Client: The target is the archaeal large ribosomal subunit protein uL23, with this sequence: MTSILYPVTNEKAIGLIEFQNTLTFVVETKSTKPMIKKDVEELFEVKVAEVNTLITPSGKKRAYVRLKEGFKADDVAAKLKIV

The starting design is a 65-residue minibinder: PSPFDIAIRKLERLLAKTEDPKIRQKTLDRIAHAKRGKREKNPEIKRGMLILIGFMIKYIEKLVN

Structure prediction before any mutation:
């Protein structure tokens, strides 16, 4: 089961990486916060502190994934070619 | 052959190496994701899906090996 569809690369998402240690993804609508946390931790070999989700007006589900202290979202973003 | 076709071929080979039903289902889910990415028309979304497929292949390789 795959929760994560693709990363969000807009200016707001880049600011969240830099200032809030947070990655932004579009995820499957049926995915839950625990599922997203598990998938991010497994996929990028990091620890997640918090996941927040919302549904956009277009009907897509976004996840804001804040990493634990000791893991830098900027490092993950570099591997994803966001920054 | 598109980069998604290459990724699908790699995942199909990994699928053939395991009899564990949980690993097989994870691999099938990644194949479906790659096929979705191949059909994606938005070039930025398509690029993001391709990059994630690379991470997904590495994850499946760890489970199979």
């Amino acid at each position: 089961m795959t929760s994560i569809l693709y990363p969000v690369t807009n200016e707001k998402a880049i600011g969240l990486i830099e200032f809030q240690n947070t990655l932004t993804f579009v995820v499957e609508t049926k995915s839950t916060k625990p599922m997203i946390k598990k998938d991010v931790e497994e996929l990028f070999e990091v620890k997640v502190a918090e996941v927040n989700t919302l549904i956009t007006p277009s009907g897509k589900k976004r996840a804001y994934v804040r990493l634990k202290e000791g893991f830098k979202a900027d490092d993950v973003a570099a591997k994803l070619k966001i920054v | 052959p598109s980069p998604f076709d290459i990724a699908i071929r790699k995942l199909e080979r990994l699928l053939a190496k395991t009899e564990d039903p949980k690993i097989r289902q994870k691999t099938l889910d990644r194949i479906a994701h790659a096929k979705r990415g191949k059909r994606e028309k938005n070039p930025e979304i398509k690029r993001g899906m391709l990059i994630l497929i690379g991470f997904m292949i590495k994850y499946i390789e760890k489970l199979v090996n």

How does it sit on the target?

Consultant: The structures and outcomes here are all computed predictions, not measurements. The binder uses its second and third helices. From helix 3, Ile45 and Met49 lie against target Tyr6, while Leu52 meets target Ile4, Tyr6, Pro7 and Phe44. Binder Ile51 and Phe55 cover a largely hydrophobic patch around target Leu43, Phe44 and Leu80. Binder Glu44, Tyr59 and Lys62 make polar contacts with target Thr9, Glu42 and Glu45, respectively. From helix 2, Asp29 and His33 hydrogen-bond to the target backbone at Met1 and Leu5, and Arg36 pairs with target Glu28.

Client: Tighter or looser binding after Leu52Ile in the binder?

Consultant: Tighter, by prediction. This helix 3 residue keeps target Ile4 and Pro7 but gives up Tyr6 and Phe44, and binder His33 loses its backbone hydrogen bond. Those losses don't explain a gain, though isoleucine, which branches closer to the backbone, may fit more comfortably. This variant becomes the current lead.

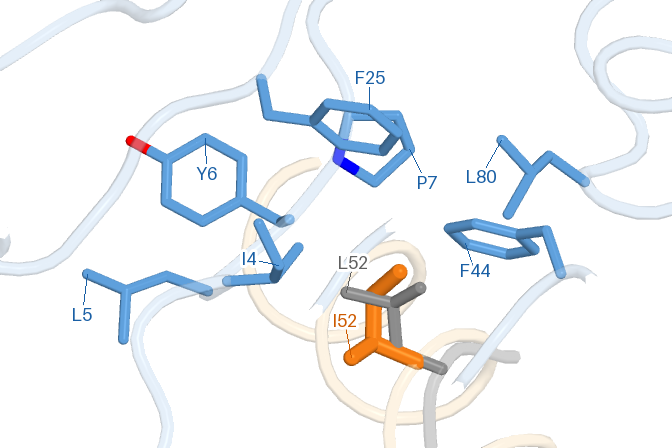
Leu52Ile near target Ile4, Tyr6, Pro7 and Phe44, with the old side chain gray, the new one orange and target residues blue. Throughout, dashed lines are the polar contacts of just the one model drawn; only those that persist from model to model count as bonds in the text.

Client: Is the Phe55Ala variant a weaker or stronger partner for the target?

Consultant: Weaker, the predictions suggest. The phenylalanine ring rests against target Leu43, Phe44, Lys79 and Leu80, whereas alanine only grazes Leu43 and Phe44. A methyl group probably leaves too much of that patch uncovered, so Phe55 stays.

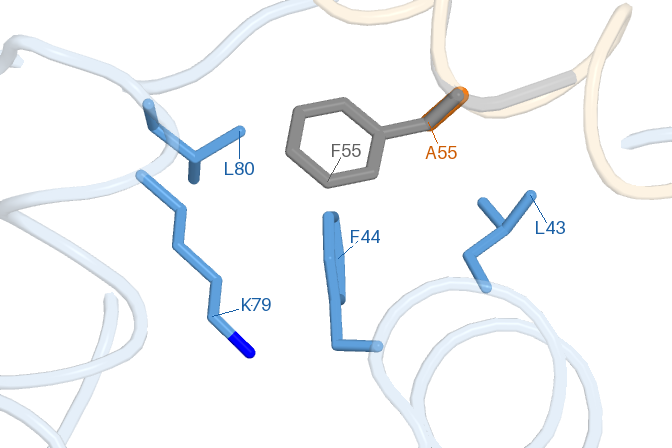
Phe55Ala with target Leu43, Phe44, Lys79 and Leu80.

Client: Is the Ile45Leu variant predicted to bind the target more strongly?

Consultant: No, it is predicted to bind more weakly. Both side chains lean on target Tyr6, so the contacts don't account for the difference. The two are the same size, which suggests that the position of the branch matters. The current lead keeps Ile45.

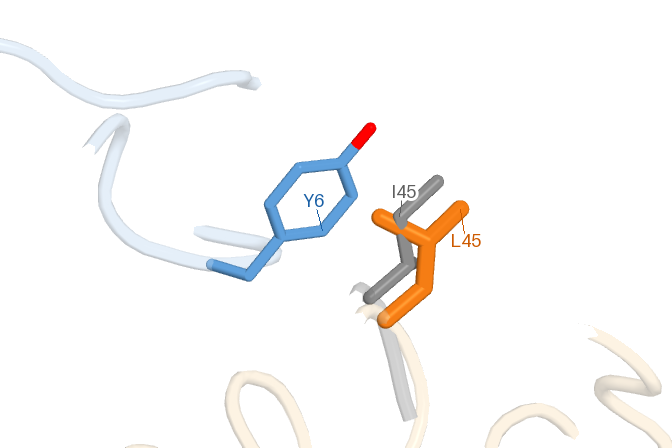
Ile45Leu beside target Tyr6.

Client: Would Gly48Trp likely compromise the binder's hold on the target?

Consultant: Yes, the modelled hold weakens. Gly48, in helix 3, sits just at the surface of the target strand carrying Leu5, Tyr6 and Pro7. Tryptophan reaches target Pro7, Thr9, Lys81 and Ile82, but binder Ile52 comes away from target Ile4. The bulky ring may prop the helix off the strand despite its new contacts. The change is dropped.

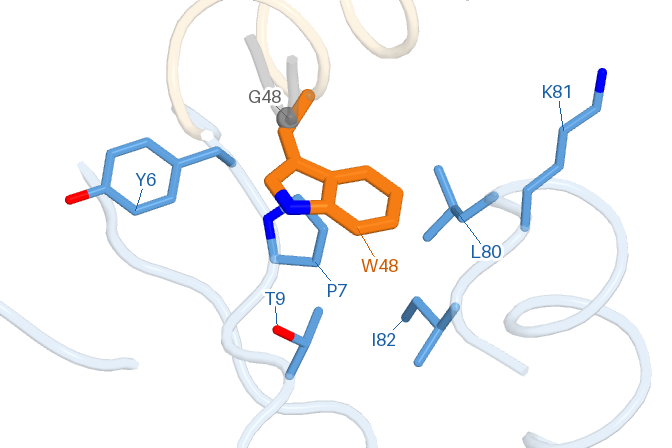
Gly48Trp among target Pro7, Thr9, Lys81 and Ile82.

Client: Is binding lost with Phe55Arg?

Consultant: No, predicted binding is preserved. Arginine keeps target Phe44 and hydrogen-bonds to the backbone of Leu43, but loses Leu80 and brings its positive charge near Lys79. Elsewhere, binder Lys26 pairs with target Glu42, binder Arg30 and His33 gain hydrogen bonds to the target backbone, and binder Met56 leaves target Thr2. Gains and losses plausibly cancel, with arginine's long stem supplying some cover that alanine cannot. The current lead stands.

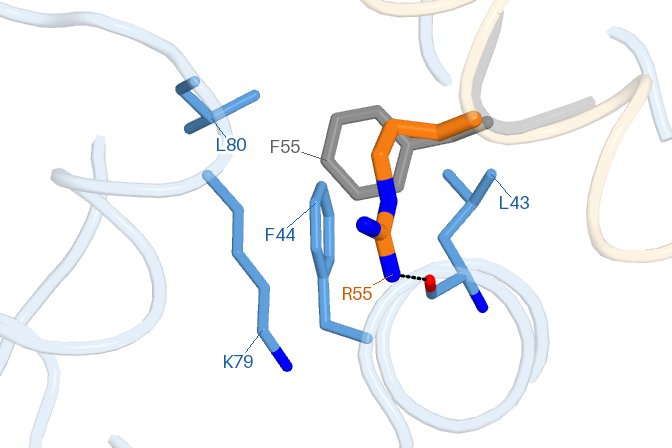
Phe55Arg with target Leu43, Phe44, Lys79 and Leu80.

Client: Tighter or looser binding after Ile45Val?

Consultant: Neither, really, in the predictions. Valine still meets target Tyr6. Like isoleucine and unlike leucine, it branches at the beta carbon, next to the backbone, and that shape may matter more than the carbon it lacks. The change isn't carried forward.

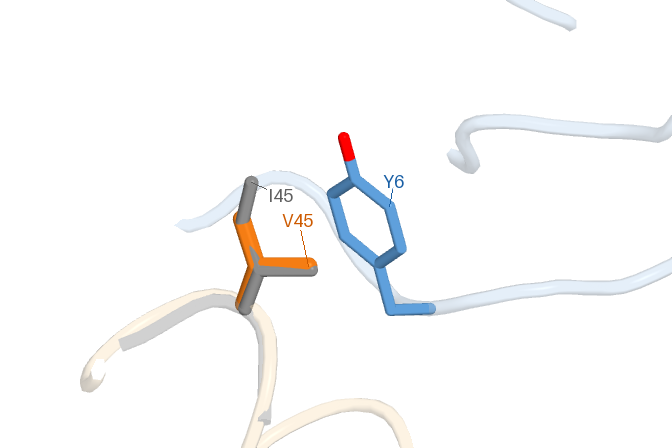
Ile45Val beside target Tyr6.

Client: Is the Arg36Asp variant a weaker or stronger partner?

Consultant: Apparently neither, as modelled. Arg36, in helix 2, lies along target Leu5 and forms a salt bridge with Glu28, while aspartate makes no lasting contact. Binder Met56 also loses target Thr2. However, binder His33 regains its hydrogen bond to target Leu5, and binder Ile52 now touches that leucine, which may compensate. The salt bridge looks dispensable, though Arg36 stays.

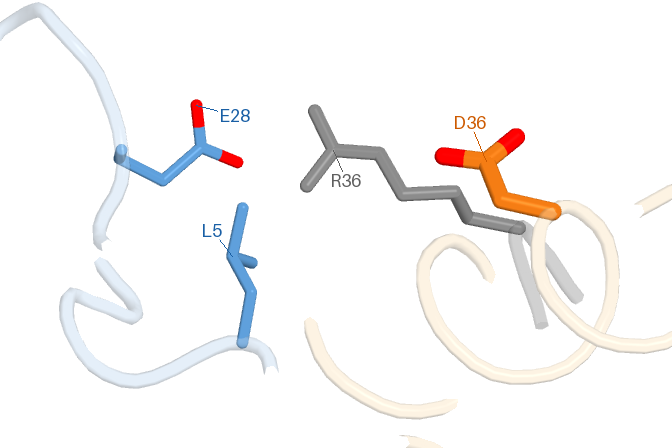
Arg36Asp with target Leu5 and Glu28.

Client: Is the Ile51Tyr variant predicted to bind more strongly?

Consultant: No, weaker binding is expected. In the current lead, Ile51 on helix 3 sits against target Leu80. Tyrosine meets target Lys81 instead, and binder Ile52 loses target Ile4. The longer, more polar side chain seems a poorer match for the leucine and may unsettle its neighbour. Ile51 is retained.

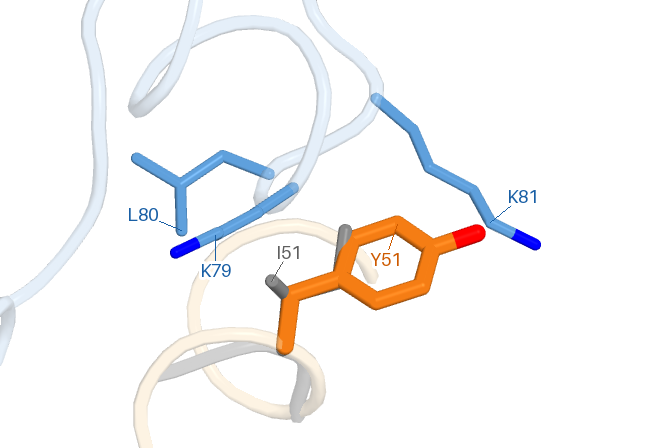
Ile51Tyr near target Lys79, Leu80 and Lys81.

Client: Would Ile45Phe likely compromise the hold on the target?

Consultant: Yes, and the predicted loss is large. Phenylalanine still touches target Tyr6, so the contacts again offer no explanation. Taken with leucine and valine, it suggests that this spot suits a compact, beta-branched side chain, and that being hydrophobic isn't enough. The current lead is unchanged.

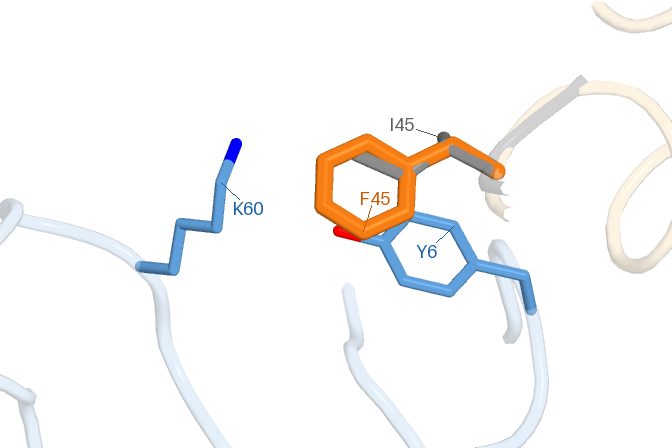
Ile45Phe with target Tyr6 and Lys60.

Client: Is binding lost with Arg30Thr?

Consultant: No, predicted binding rises sharply. Arg30, in helix 2, rests on target Thr2, which the shorter threonine only brushes. The gains appear elsewhere: binder Lys26 forms a salt bridge with target Glu42, binder His33 hydrogen-bonds to the backbone of target Leu5, and binder Ile52 also reaches that leucine. Removing a long, positively charged side chain may let the helix settle better beside the target's N-terminal segment. This variant becomes the current lead.

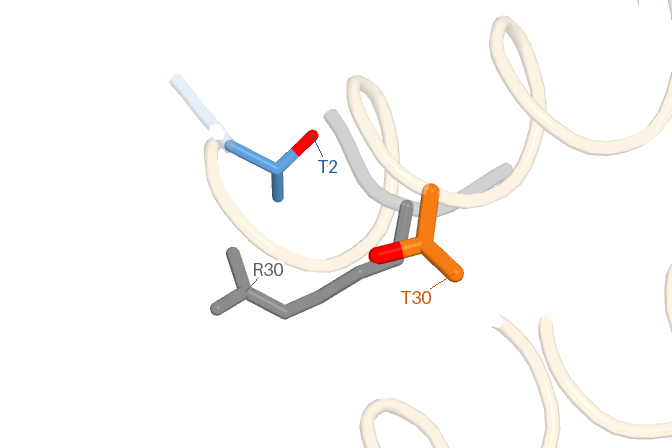
Arg30Thr beside target Thr2.

Client: With Thr30 in place, is binding tighter or looser after Ile45Val?

Consultant: Neither, really; computed binding is about level. Either side chain lies against target Tyr6, which supports the idea that these beta-branched residues are interchangeable here. The current lead keeps isoleucine.

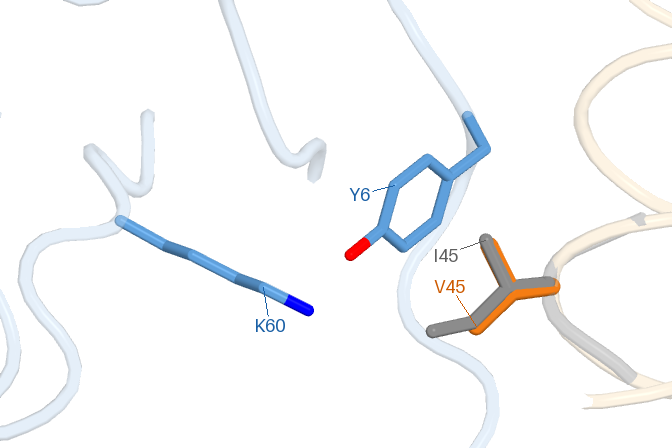
Ile45Val with target Tyr6 and Lys60.

Client: Is the Tyr59His variant a weaker or stronger partner for the target?

Consultant: Apparently neither, by prediction. Tyr59, late in helix 3, lies against target Glu42 and hydrogen-bonds to it, whereas histidine turns to target Met1. Binder Met56 also gains Met1, binder Asp29 trades its hydrogen bond there for contact with target Thr2, and binder Ile52 loses target Leu5. This looks like an even exchange, and Tyr59 stays.

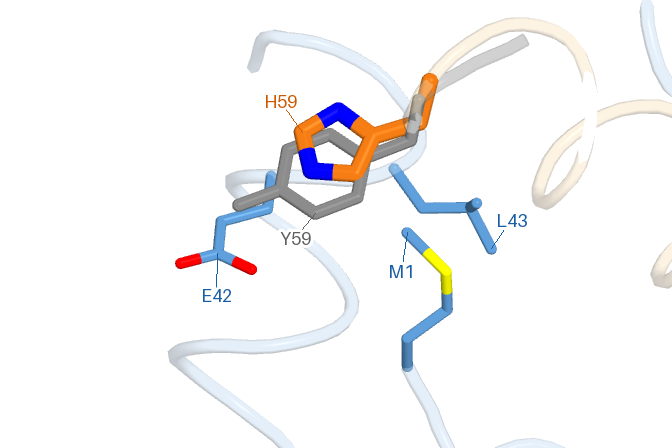
Tyr59His among target Met1, Glu42 and Leu43.

Client: Is the Gly48Tyr variant predicted to bind the target more strongly?

Consultant: No, it is predicted to bind far more weakly. The binder adopts a different pose, with the tyrosine against target Ile14, Ile17 and Glu18 instead of the strand that glycine skims. As with tryptophan, the likely reason is that the original arrangement has little room for a large ring. Gly48 remains.

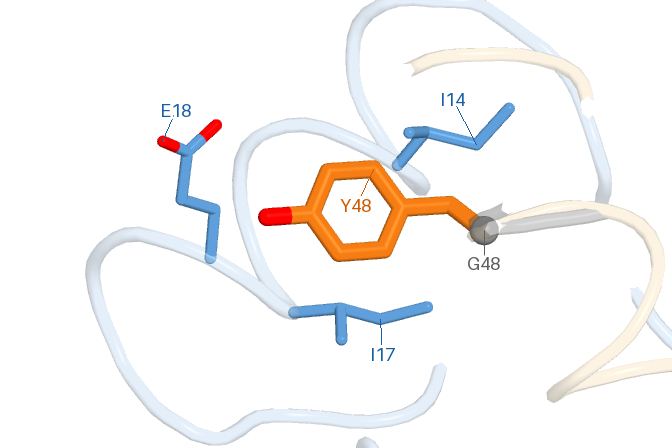
Gly48Tyr with target Ile14, Ile17 and Glu18, the old binder laid onto the new pose.

Client: Would Ile52Tyr likely compromise the binder's hold?

Consultant: Yes, the modelled hold is much weaker. Ile52 nestles against target Ile4, Leu5 and Pro7; tyrosine meets Tyr6, Pro7 and Leu80, and the binder shifts. Binder Glu44 and Ile45 pick up target Lys60, and binder Met49 slides from target Tyr6 to Leu5. Meanwhile, binder Lys26 loses target Glu42 and binder Ile51 loses target Leu80. Tyrosine is probably too large for this central position, so Ile52 stays.

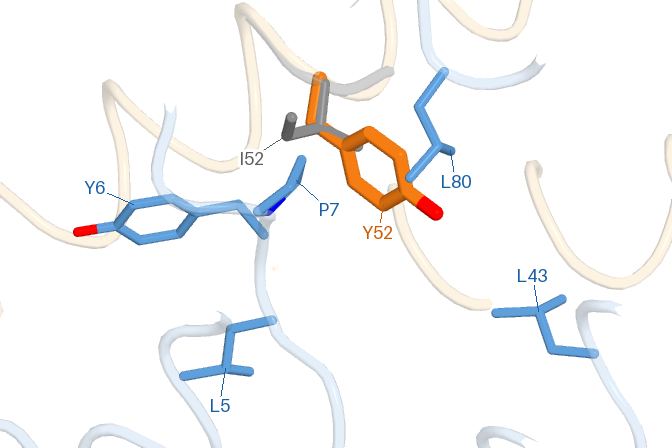
Ile52Tyr near target Leu5, Tyr6, Pro7 and Leu80, with the old binder superimposed on the new pose.

Client: Is binding lost with Ile53Ser?

Consultant: No, the prediction is a gain. Neither residue at this helix 3 position keeps in contact with the target, and the only contact difference is that binder Ile52 loses target Leu5. That doesn't explain the improvement, which may be an indirect effect on how the binder's helices sit together. Ser53 joins the current lead.

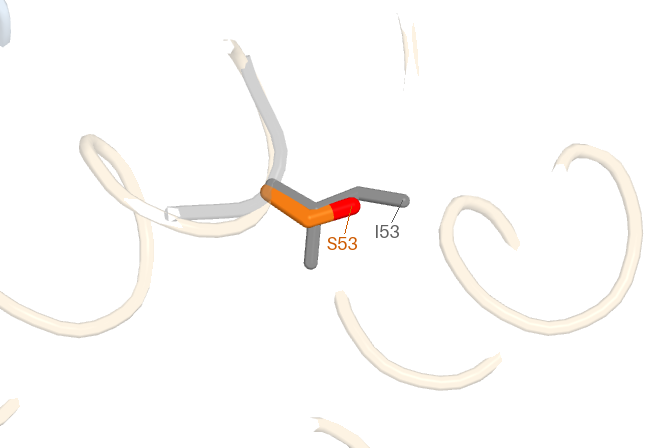
Ile53Ser, with no target residue close enough to be drawn.

Client: Tighter or looser binding after Glu44Leu?

Consultant: Far looser, by prediction. In the current lead, Glu44 on helix 3 only skims target Thr9, yet with leucine the binder can't be placed reliably on the target, so there are no new contacts to interpret. A charged side chain may suit this peripheral spot better than an oily one, but that is conjecture. Glu44 is kept.

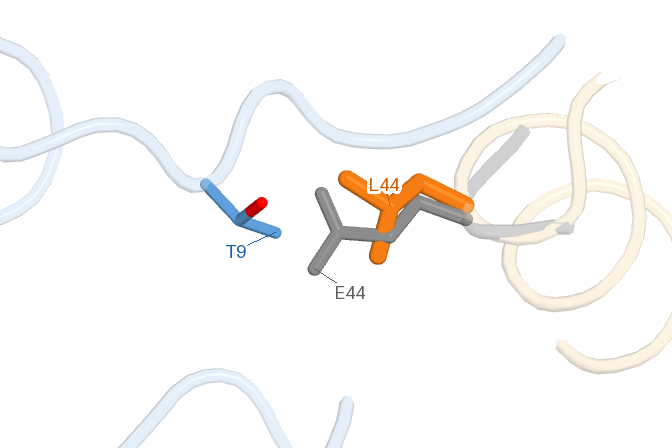
Glu44Leu beside target Thr9, with the variant laid onto the earlier design's pose.

Client: Is the Glu19Asp variant a weaker or stronger partner?

Consultant: Apparently neither, as computed. The residue lies in a binder loop and has no persistent contact with the target in either form. Shortening it while keeping its charge presumably disturbs little, and the current lead stands.

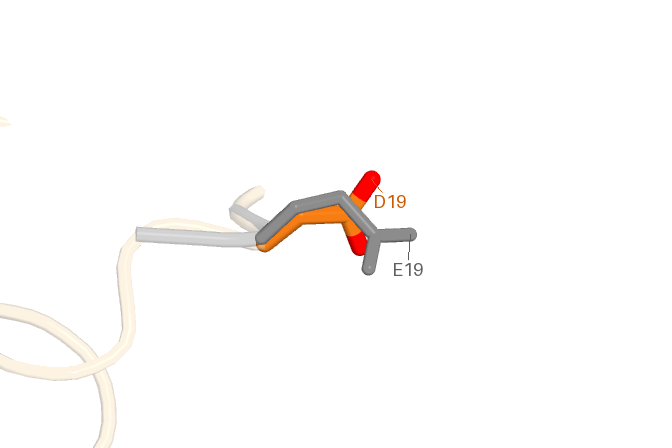
Glu19Asp, with no target residue near enough to show.

Client: Is the Thr30Tyr variant predicted to bind the target more strongly?

Consultant: Yes, stronger binding is predicted. Tyrosine lies against target Thr2, which threonine hardly reaches. Binder Phe55 gains contact with target Leu43, although binder His33 loses its hydrogen bond to target Leu5. Since a large neutral ring does well here, arginine's drawback is more likely its charge or flexibility than its size. This variant becomes the current lead.

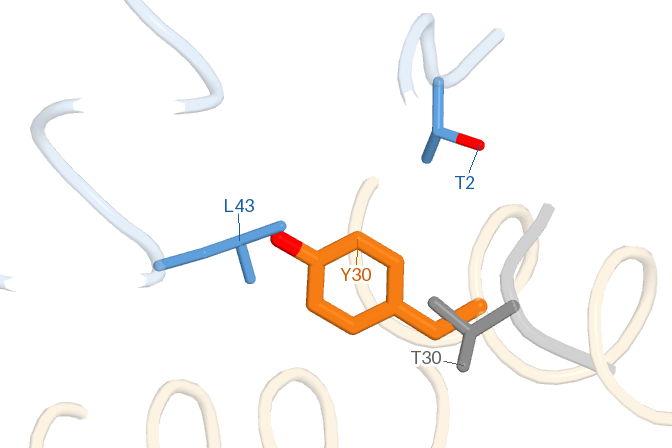
Thr30Tyr with target Thr2 and Leu43.

Client: Which design comes out best overall?

Consultant: That one, which differs from the start by Arg30Tyr, Leu52Ile and Ile53Ser. It has a confidently modelled interface and is predicted to bind far better than the starting design. Its sequence is: PSPFDIAIRKLERLLAKTEDPKIRQKTLDYIAHAKRGKREKNPEIKRGMLIISGFMIKYIEKLVN

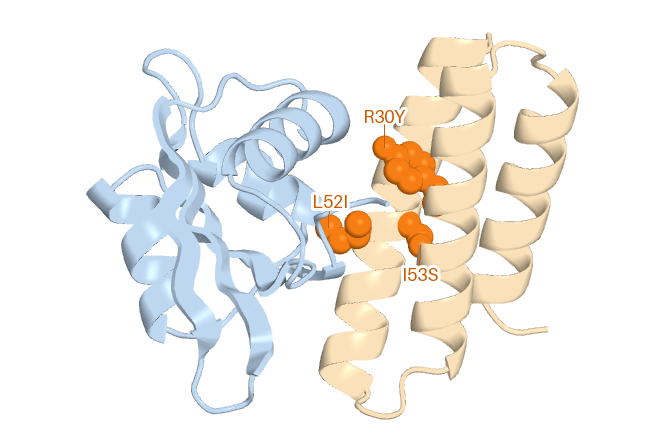
The whole final complex, with the target pale blue, the binder pale orange and the side chains that differ from the start as orange spheres.

Client: So what does this target want from a binder?

Consultant: The predictions favor a closely fitted hydrophobic face on helix 3. That means isoleucine or valine at binder position 45 against target Tyr6, isoleucine at 51 against target Leu80, and isoleucine at 52 against target Ile4 and Pro7. Glycine at binder position 48 appears to let the helix lie close. Position 55 needs enough reach to cover target Phe44: phenylalanine serves and arginine is tolerated, but alanine falls short.

On helix 2, they favor a neutral residue at position 30 beside target Thr2, with tyrosine ahead of threonine and both well ahead of arginine. Polar contacts to target Glu28, Glu42 and Glu45 surround the hydrophobic centre, though those from binder Arg36 and Tyr59 each seem replaceable. Binder Glu44 and Ser53 are favored despite making little or no contact.

The changes they disfavor are large aromatic rings at binder positions 45, 48, 51 and 52, and leucine at 44 or 45. Along that helix, matching the target's shape appears to count for more than adding bulk.